The binder covered a surface of the bacterial hydrogenase maturation factor HypA formed by a helix near the N terminus, the loop after it and the C-terminal strand. All structures and outcomes described here were computed, and none was tested in the laboratory.

Target sequence: MHELSIAQNIMDIVNEQLSVNNLSRVTKIGMRIGKLAAIEPASLKFCFEIIARDTKAEGAVLEIDSVPIRYRCNDCQLDFILDELDFICPNCMRNRLEIISGRELQVVEMEAY

Starting sequence of the 88-residue minibinder: GQAEYEAEVEAEAEAIIEAMAAASPEENVERSESITRAPLKPGWFYVIFVVRPRPQGGDEERRARILQFQVNPAVGARLIERLGLELQ

The predicted pose of the binder on its target:
């Protein structure tokens, strides 16, 4: 149900922009979703497809850009991209990494008419 | 430090302004900017840029493009100042 709640929020964002801009239909919705957001893209797309039926968003393409986890070591001042949660710096082997990106959940673009 | 943070805020605001310019190089479009709360990230804002085609004497279906830049309050405040916006 996490993805369903997010899909409903996306629909609210879309409806607001269609209304404010006096637009009839959205055809494309672009998103940035970080790997740490714990969102399965296929599940989100499925949920959105269902709630978009019989609305101004029916048939819209939901394009998702996956954002990797980026860390910075507070001692080395080096940045790393890791596929999983790990706070051990690969350079100094201390537990000094901090997450600097990877939690994104945002609508970045829409195309509408 | 504070100076580094402020430089990062300015750089992000500048990057967003450059992205808006790159998205609408043509003269035959209508442009608007606004700012609203970001429902998917409480405490943050969307700075919204809309590019709409103007009529060109035909009825061809022309798509509007809506860009949303999710920003923290500091970047939002900087963009409000730079773009003359009001929070809704």
């Amino acid at each position: 149900m996490h993805e369903l709640s997010i899909a409903q929020n996306i629909m609210d964002i879309v409806n607001e922009q269609l209304s404010v801009n006096n637009l009839s239909r959205v055809t494309k919705i672009g998103m940035r979703i970080g790997k740490l957001a714990a969102i399965e893209p296929a599940s989100l797309k499925f949920c959105f497809e269902i709630i978009a039926r019989d609305t101004k968003a029916e048939g819209a393409v939901l394009e998702i850009d996956s954002v990797p986890i980026r860390y910075r070591c507070n001692d080395c001042q080096l940045d790393f991209i890791l596929d999983e949660l790990d706070f051990i710096c690969p350079n100094c082997m201390r537990n000094r990494l901090e997450i600097i990106s990877g939690r994104e959940l945002q609508v970045v673009e829409m195309e509408a008419y | 430090g504070q100076a580094e943070y402020e430089a990062e805020v300015e750089a992000e605001a500048e990057a967003i302004i450059e992205a808006m310019a790159a998205a609408s190089p043509e003269e035959n479009v209508e442009r608007s900017e606004s700012i609203t709360r970001a429902p998917l990230k409480p405490g943050w804002f969307y700075v919204i840029f809309v590019v709409r085609p103007r009529p060109q004497g035909g009825d061809e279906e022309r798509r509007a493009r809506i860009l949303q830049f999710q920003v923290n309050p500091a970047v939002g405040a900087r963009l409000i100042e730079r773009l003359g916006l009001e929070l809704q």

The binder's third strand paired with the target's terminal strand, with backbone hydrogen bonds from binder A64, I66 and Q68 to target A112, M110 and V108, respectively. Binder R63 and R65 formed salt bridges with target E111 and E109, while binder P39 and L40 lay against the target helix.

Round 1 introduced I66L and L67F, with an unfavorable predicted effect on binding. Both strand positions kept their partners, and L66 also reached target L23, but binder Q70 lost its hydrogen bond to target Q106. Leucine lacks the β-branching that suits isoleucine to strands, which may have mattered.

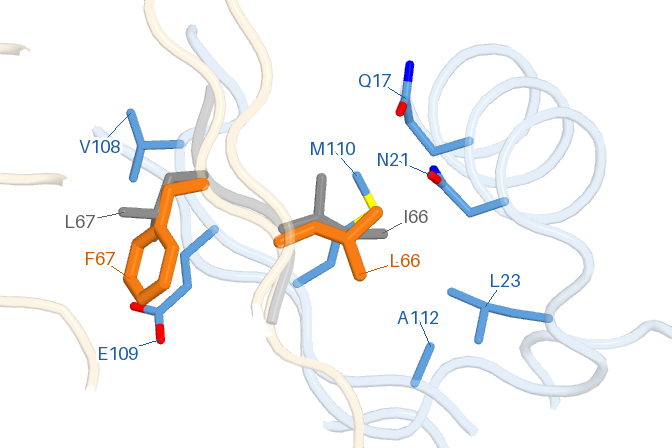
I66L and L67F near target Q17, L23, E109 and M110, with old side chains gray, new ones orange and target residues blue. These views use one predicted model apiece and draw its polar contacts as dashes; only those that persist from model to model count as bonds in the text.

Following A64L and I66Y in round 2, the starting design's variant was predicted to bind far less tightly. It could no longer be placed reliably on the target. The original side chains faced target L23, Q17 and M110, and enlarging both plausibly crowded the paired strands.

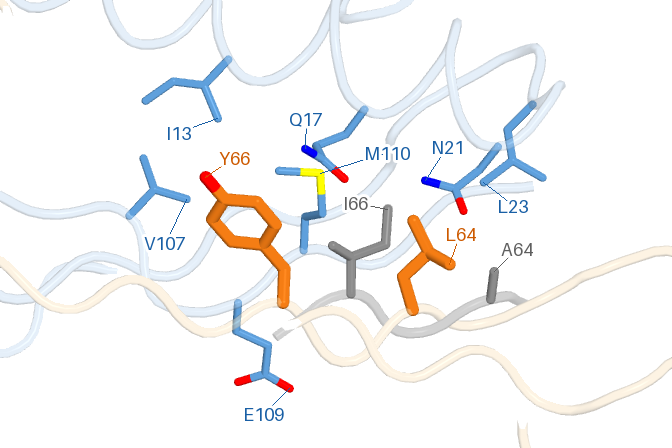
A64L and I66Y beside target Q17, L23 and M110.

For R52H, E61R and R62Y in round 3, predicted binding was lower. Binder H52 only grazed target N21 and L23. The loop at 61 and 62 let go of target Y113, giving up the hydrogen bond from E61, and the bond from binder Q70 again disappeared.

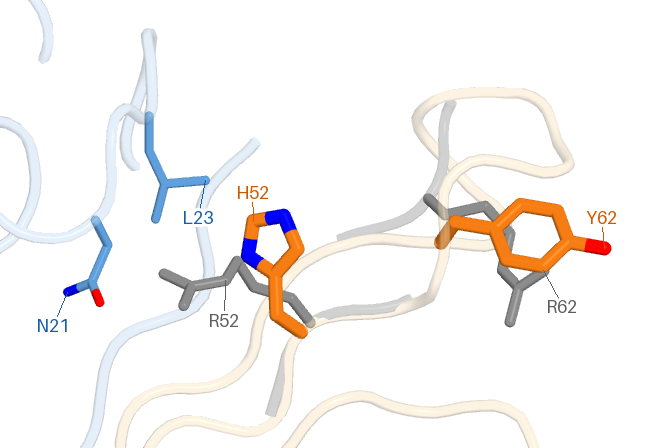
R52H and R62Y with target N21 and L23.

Under E61F and R65F in round 4, modelled binding was severely impaired. Binder F61 found no lasting partner, and F65 lay against target E109 and E111, acidic residues with which a phenyl ring cannot form a salt bridge. Contacts with target I13, Q17 and T27 also lapsed.

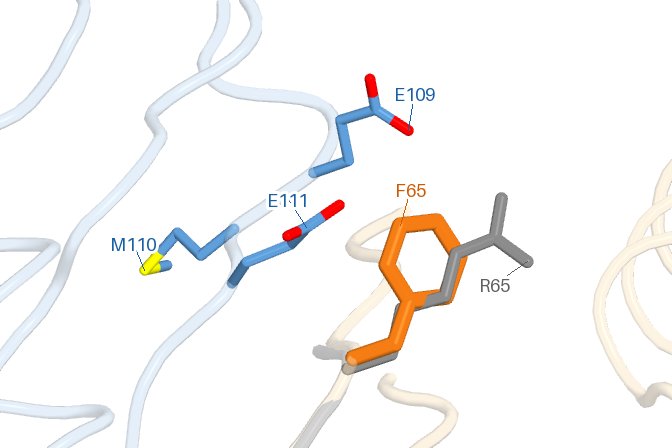
R65F beside target E109, M110 and E111.

In round 5, P39A, A64N and I66T had a strongly unfavorable computed effect. No dependable complex emerged. Binder P39 had touched target I13, and the other two changes put polar groups next to target L23 and M110, where burying them was probably costly.

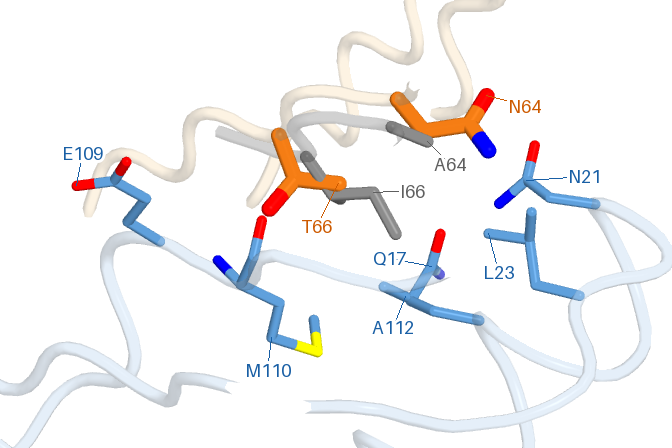
A64N and I66T, overlaid on the earlier complex, near target Q17, L23 and M110.

After Y46F, E61Y and R63M in round 6, the binder was expected to bind about as tightly as the best design so far. It lost hydrogen bonds to target V107 and Y113, the salt bridge to E111 and some helix contacts. Binder M63, however, spread across target T27, E111, A112 and Y113, which may have compensated.

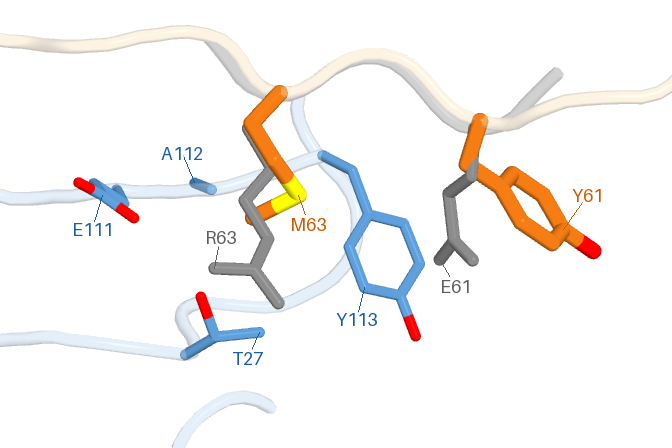
R63M and E61Y with target T27, E111, A112 and Y113.

For A64K, L67F and Q70K in round 7, predicted binding was much lower. The binder's position became uncertain. Lysine brought length and charge to the spot where alanine had met target L23, and the Q70 side chain that bonded to target Q106 was gone. This was the third replacement of A64 to end this way, though none had been made alone.

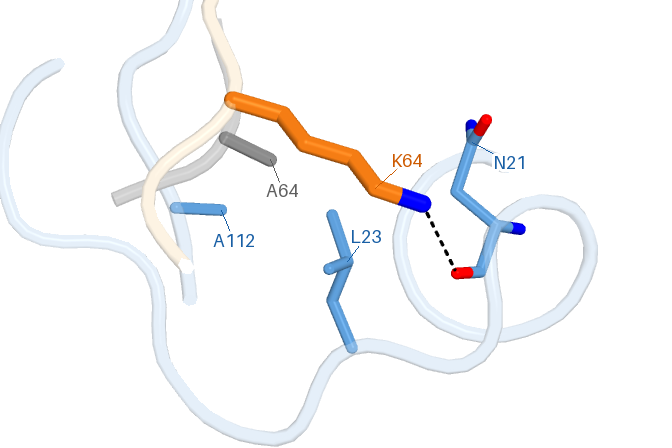
A64K near target N21, L23 and A112.

Under R63Y, R65E and L67I in round 8, computed binding was badly impaired. No reliable arrangement was found. Both salt-bridging arginines had been removed, and a glutamate facing target E109 would be expected to turn attraction into repulsion.

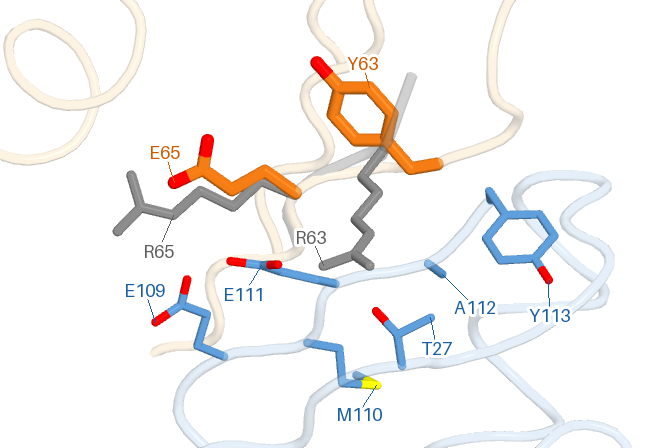
R63Y and R65E, superimposed on the earlier complex, opposite target E109 and E111.

Round 9 combined R62Y and R65G, whose predicted effect was very unfavorable. This variant also lacked a well-defined placement. Binder R62 had only brushed target Y113, so the likelier cause was glycine at 65, which removed the bridge to target E109 and tends to destabilize strands.

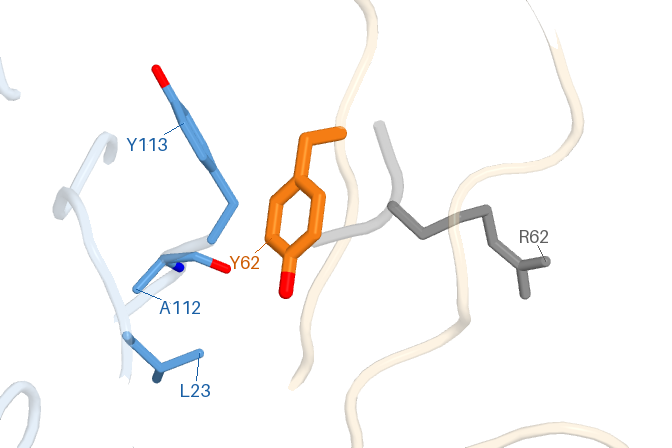
R62Y, overlaid on the earlier complex, near target L23, A112 and Y113.

Following L40R and R63F in round 10, the binder was predicted to hold the target about as tightly as before. Binder R40 abandoned target N9, I13 and L105, while F63 exchanged T27 and E111 for Y113, and binder R52 gained target N21. With contacts from binder P39 and Q70 also lost, the interface did not readily explain this tolerance.

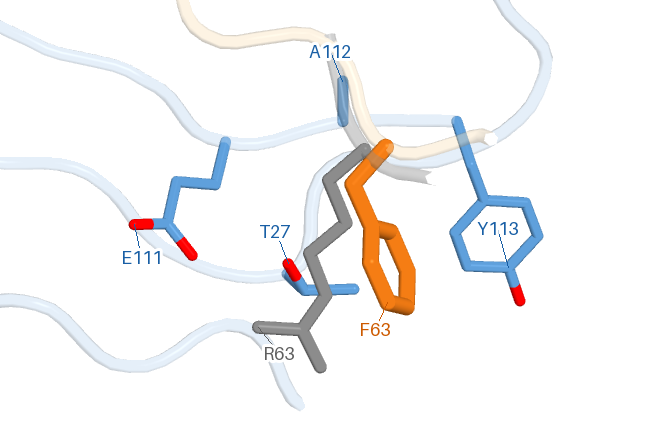
R63F with target T27, E111 and Y113.

For I66K, L67F and Q68Y in round 11, modelled binding was far lower. The complex could not be predicted with confidence. Lysine placed a charge where isoleucine had covered target M110, a plausible cause that obscured any separate effect of tyrosine at 68.

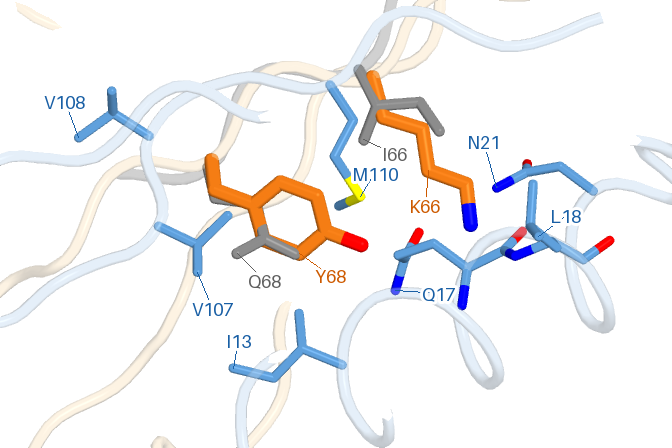
I66K and Q68Y, laid over the earlier complex, near target I13, Q17, V108 and M110.

Under L40F and V50A in round 12, predicted binding was improved. Binder F40 kept target N9 and L105 and reached I6 in place of I13, while A50 largely withdrew from target N21. The ring may have suited the hydrophobic patch between helix and strand, but either change could have been responsible. This variant replaced the starting sequence as the best design so far.

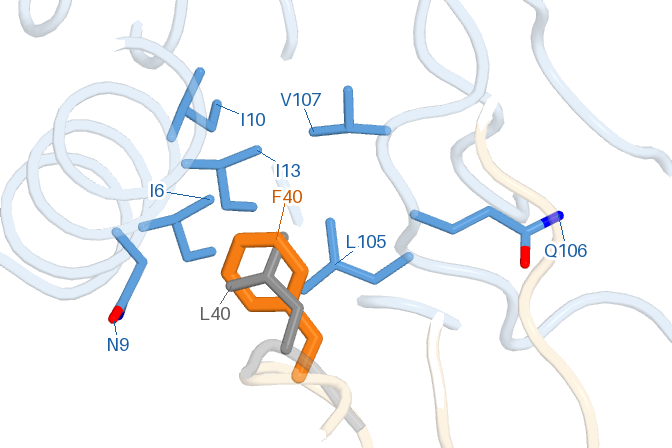
L40F among target I6, N9, I13 and L105.

Round 13 added F40L, R54A and Q68F to that design, with a favorable computed effect. Position 40 returned to leucine and lost target I6, and position 54 remained out of contact. Binder F68 gave up glutamine's hydrogen bond to the backbone of target V107 but kept the strand pairing, and it extended to target I13, Q17 and E109 as well as V107, V108 and M110. This bridging of helix and strand was the most plausible source of the gain, and all three changes were carried forward.

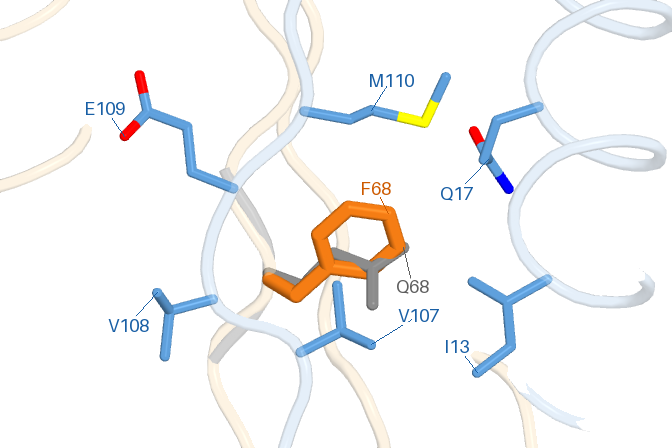
Q68F between target I13 and Q17 and the strand from V107 to M110.

After E8R, R63P and I66V in round 14, the binder was expected to bind about as tightly as the best design so far. Binder position 8 stayed clear of the target, and P63 traded polar bonds for contact with target E111 and Y113. Valine, β-branched and nonpolar like isoleucine, preserved the contacts with target Q17 and M110. These changes were not kept.

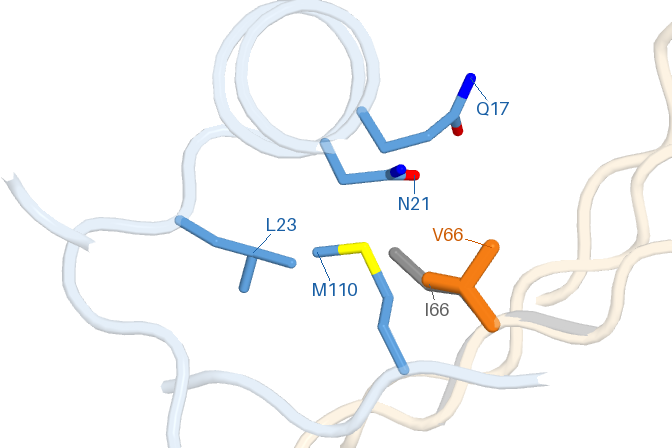
I66V beside target Q17 and M110.

For T36V, A38D and R63L in round 15, predicted binding was higher. Binder V36 and D38 only skimmed target E16 and I13. Leucine at 63 surrendered the bonds to target T27 and E111 but rested along E111, A112 and Y113, suggesting that nonpolar contact could stand in for the salt bridge. Binder L40, Y46 and R52 also gained contacts, so the credit could not be assigned to one change. This became the best design so far.

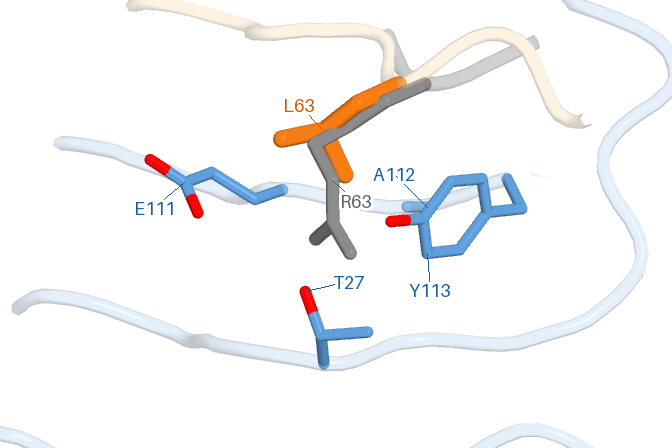
R63L with target T27, E111, A112 and Y113.

Under L40V, Y46T and R52Y in round 16, modelled binding was greatly impaired. Binder L40 had touched target I6, N9, I13 and L105, and Y46 had met I13 and V107; their shorter replacements lost all of these. Binder Y52 exchanged target L23 for a hydrogen bond to N21. Since 40 and 46 had each been disengaged earlier with little net effect, losing both together may have been the difficulty.

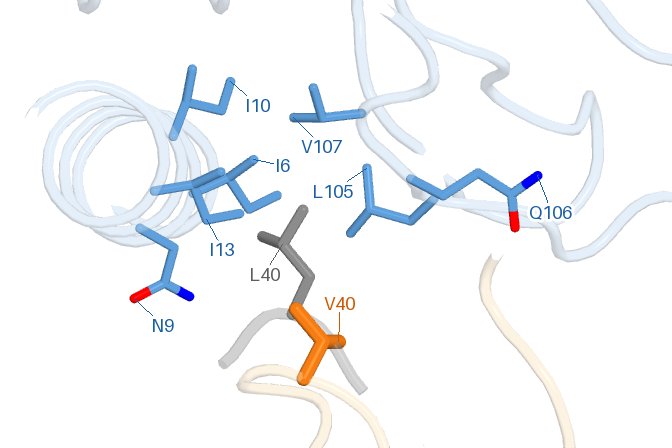
L40V near target I6, N9, I13 and L105.

In round 17, Y46V, L63E and F68V had an unfavorable predicted effect. Binder V46 fell out of contact, E63 sat near the like charge of target E111, and V68 retained only target V107 and V108. New contacts with target N9, I10 and N21 apparently did not make up for this.

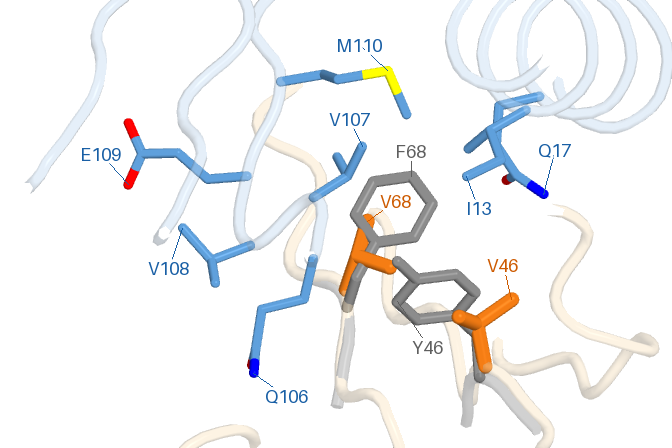
Y46V and F68V with target I13, Q17, V107 and M110.

The best design overall was that of round 15, carrying T36V, A38D, V50A, R54A, R63L and Q68F. Its interface was modelled with confidence, and its predicted binding was far better than that of the starting design.

Final sequence: GQAEYEAEVEAEAEAIIEAMAAASPEENVERSESIVRDPLKPGWFYVIFAVRPAPQGGDEERLARILFFQVNPAVGARLIERLGLELQ

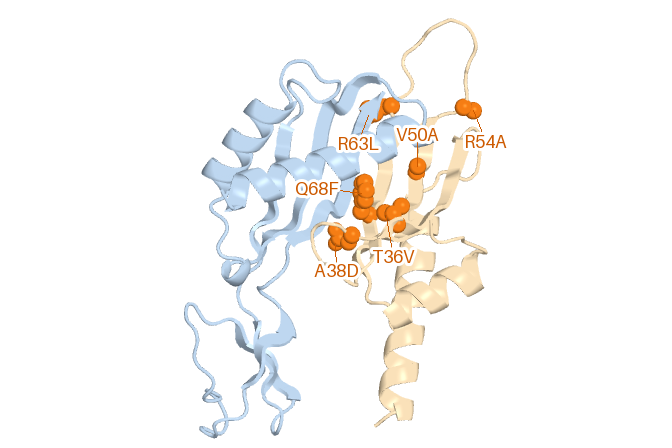
The final complex, with the target pale blue, the binder pale orange and side chains that differ from the start as orange spheres.

Because changes always came in groups, preferences at single positions remained inferences. Above all, the predictions favored a binder strand paired with target V108, M110 and A112, carrying a small alanine at 64, arginine at 65 opposite target E109, a β-branched hydrophobic residue at 66, and phenylalanine at 68 to span the target's helix and strand. Around this core they favored leucine or phenylalanine at 40, tyrosine at 46, a nonpolar residue such as leucine at 63, and retention of glutamine at 70 beside target Q106. They argued against larger residues at 64, polar or bulky ones at 66, acidic ones facing target E109 or E111, and shortening the side chains that reached the hydrophobic surface around target I13 and V107.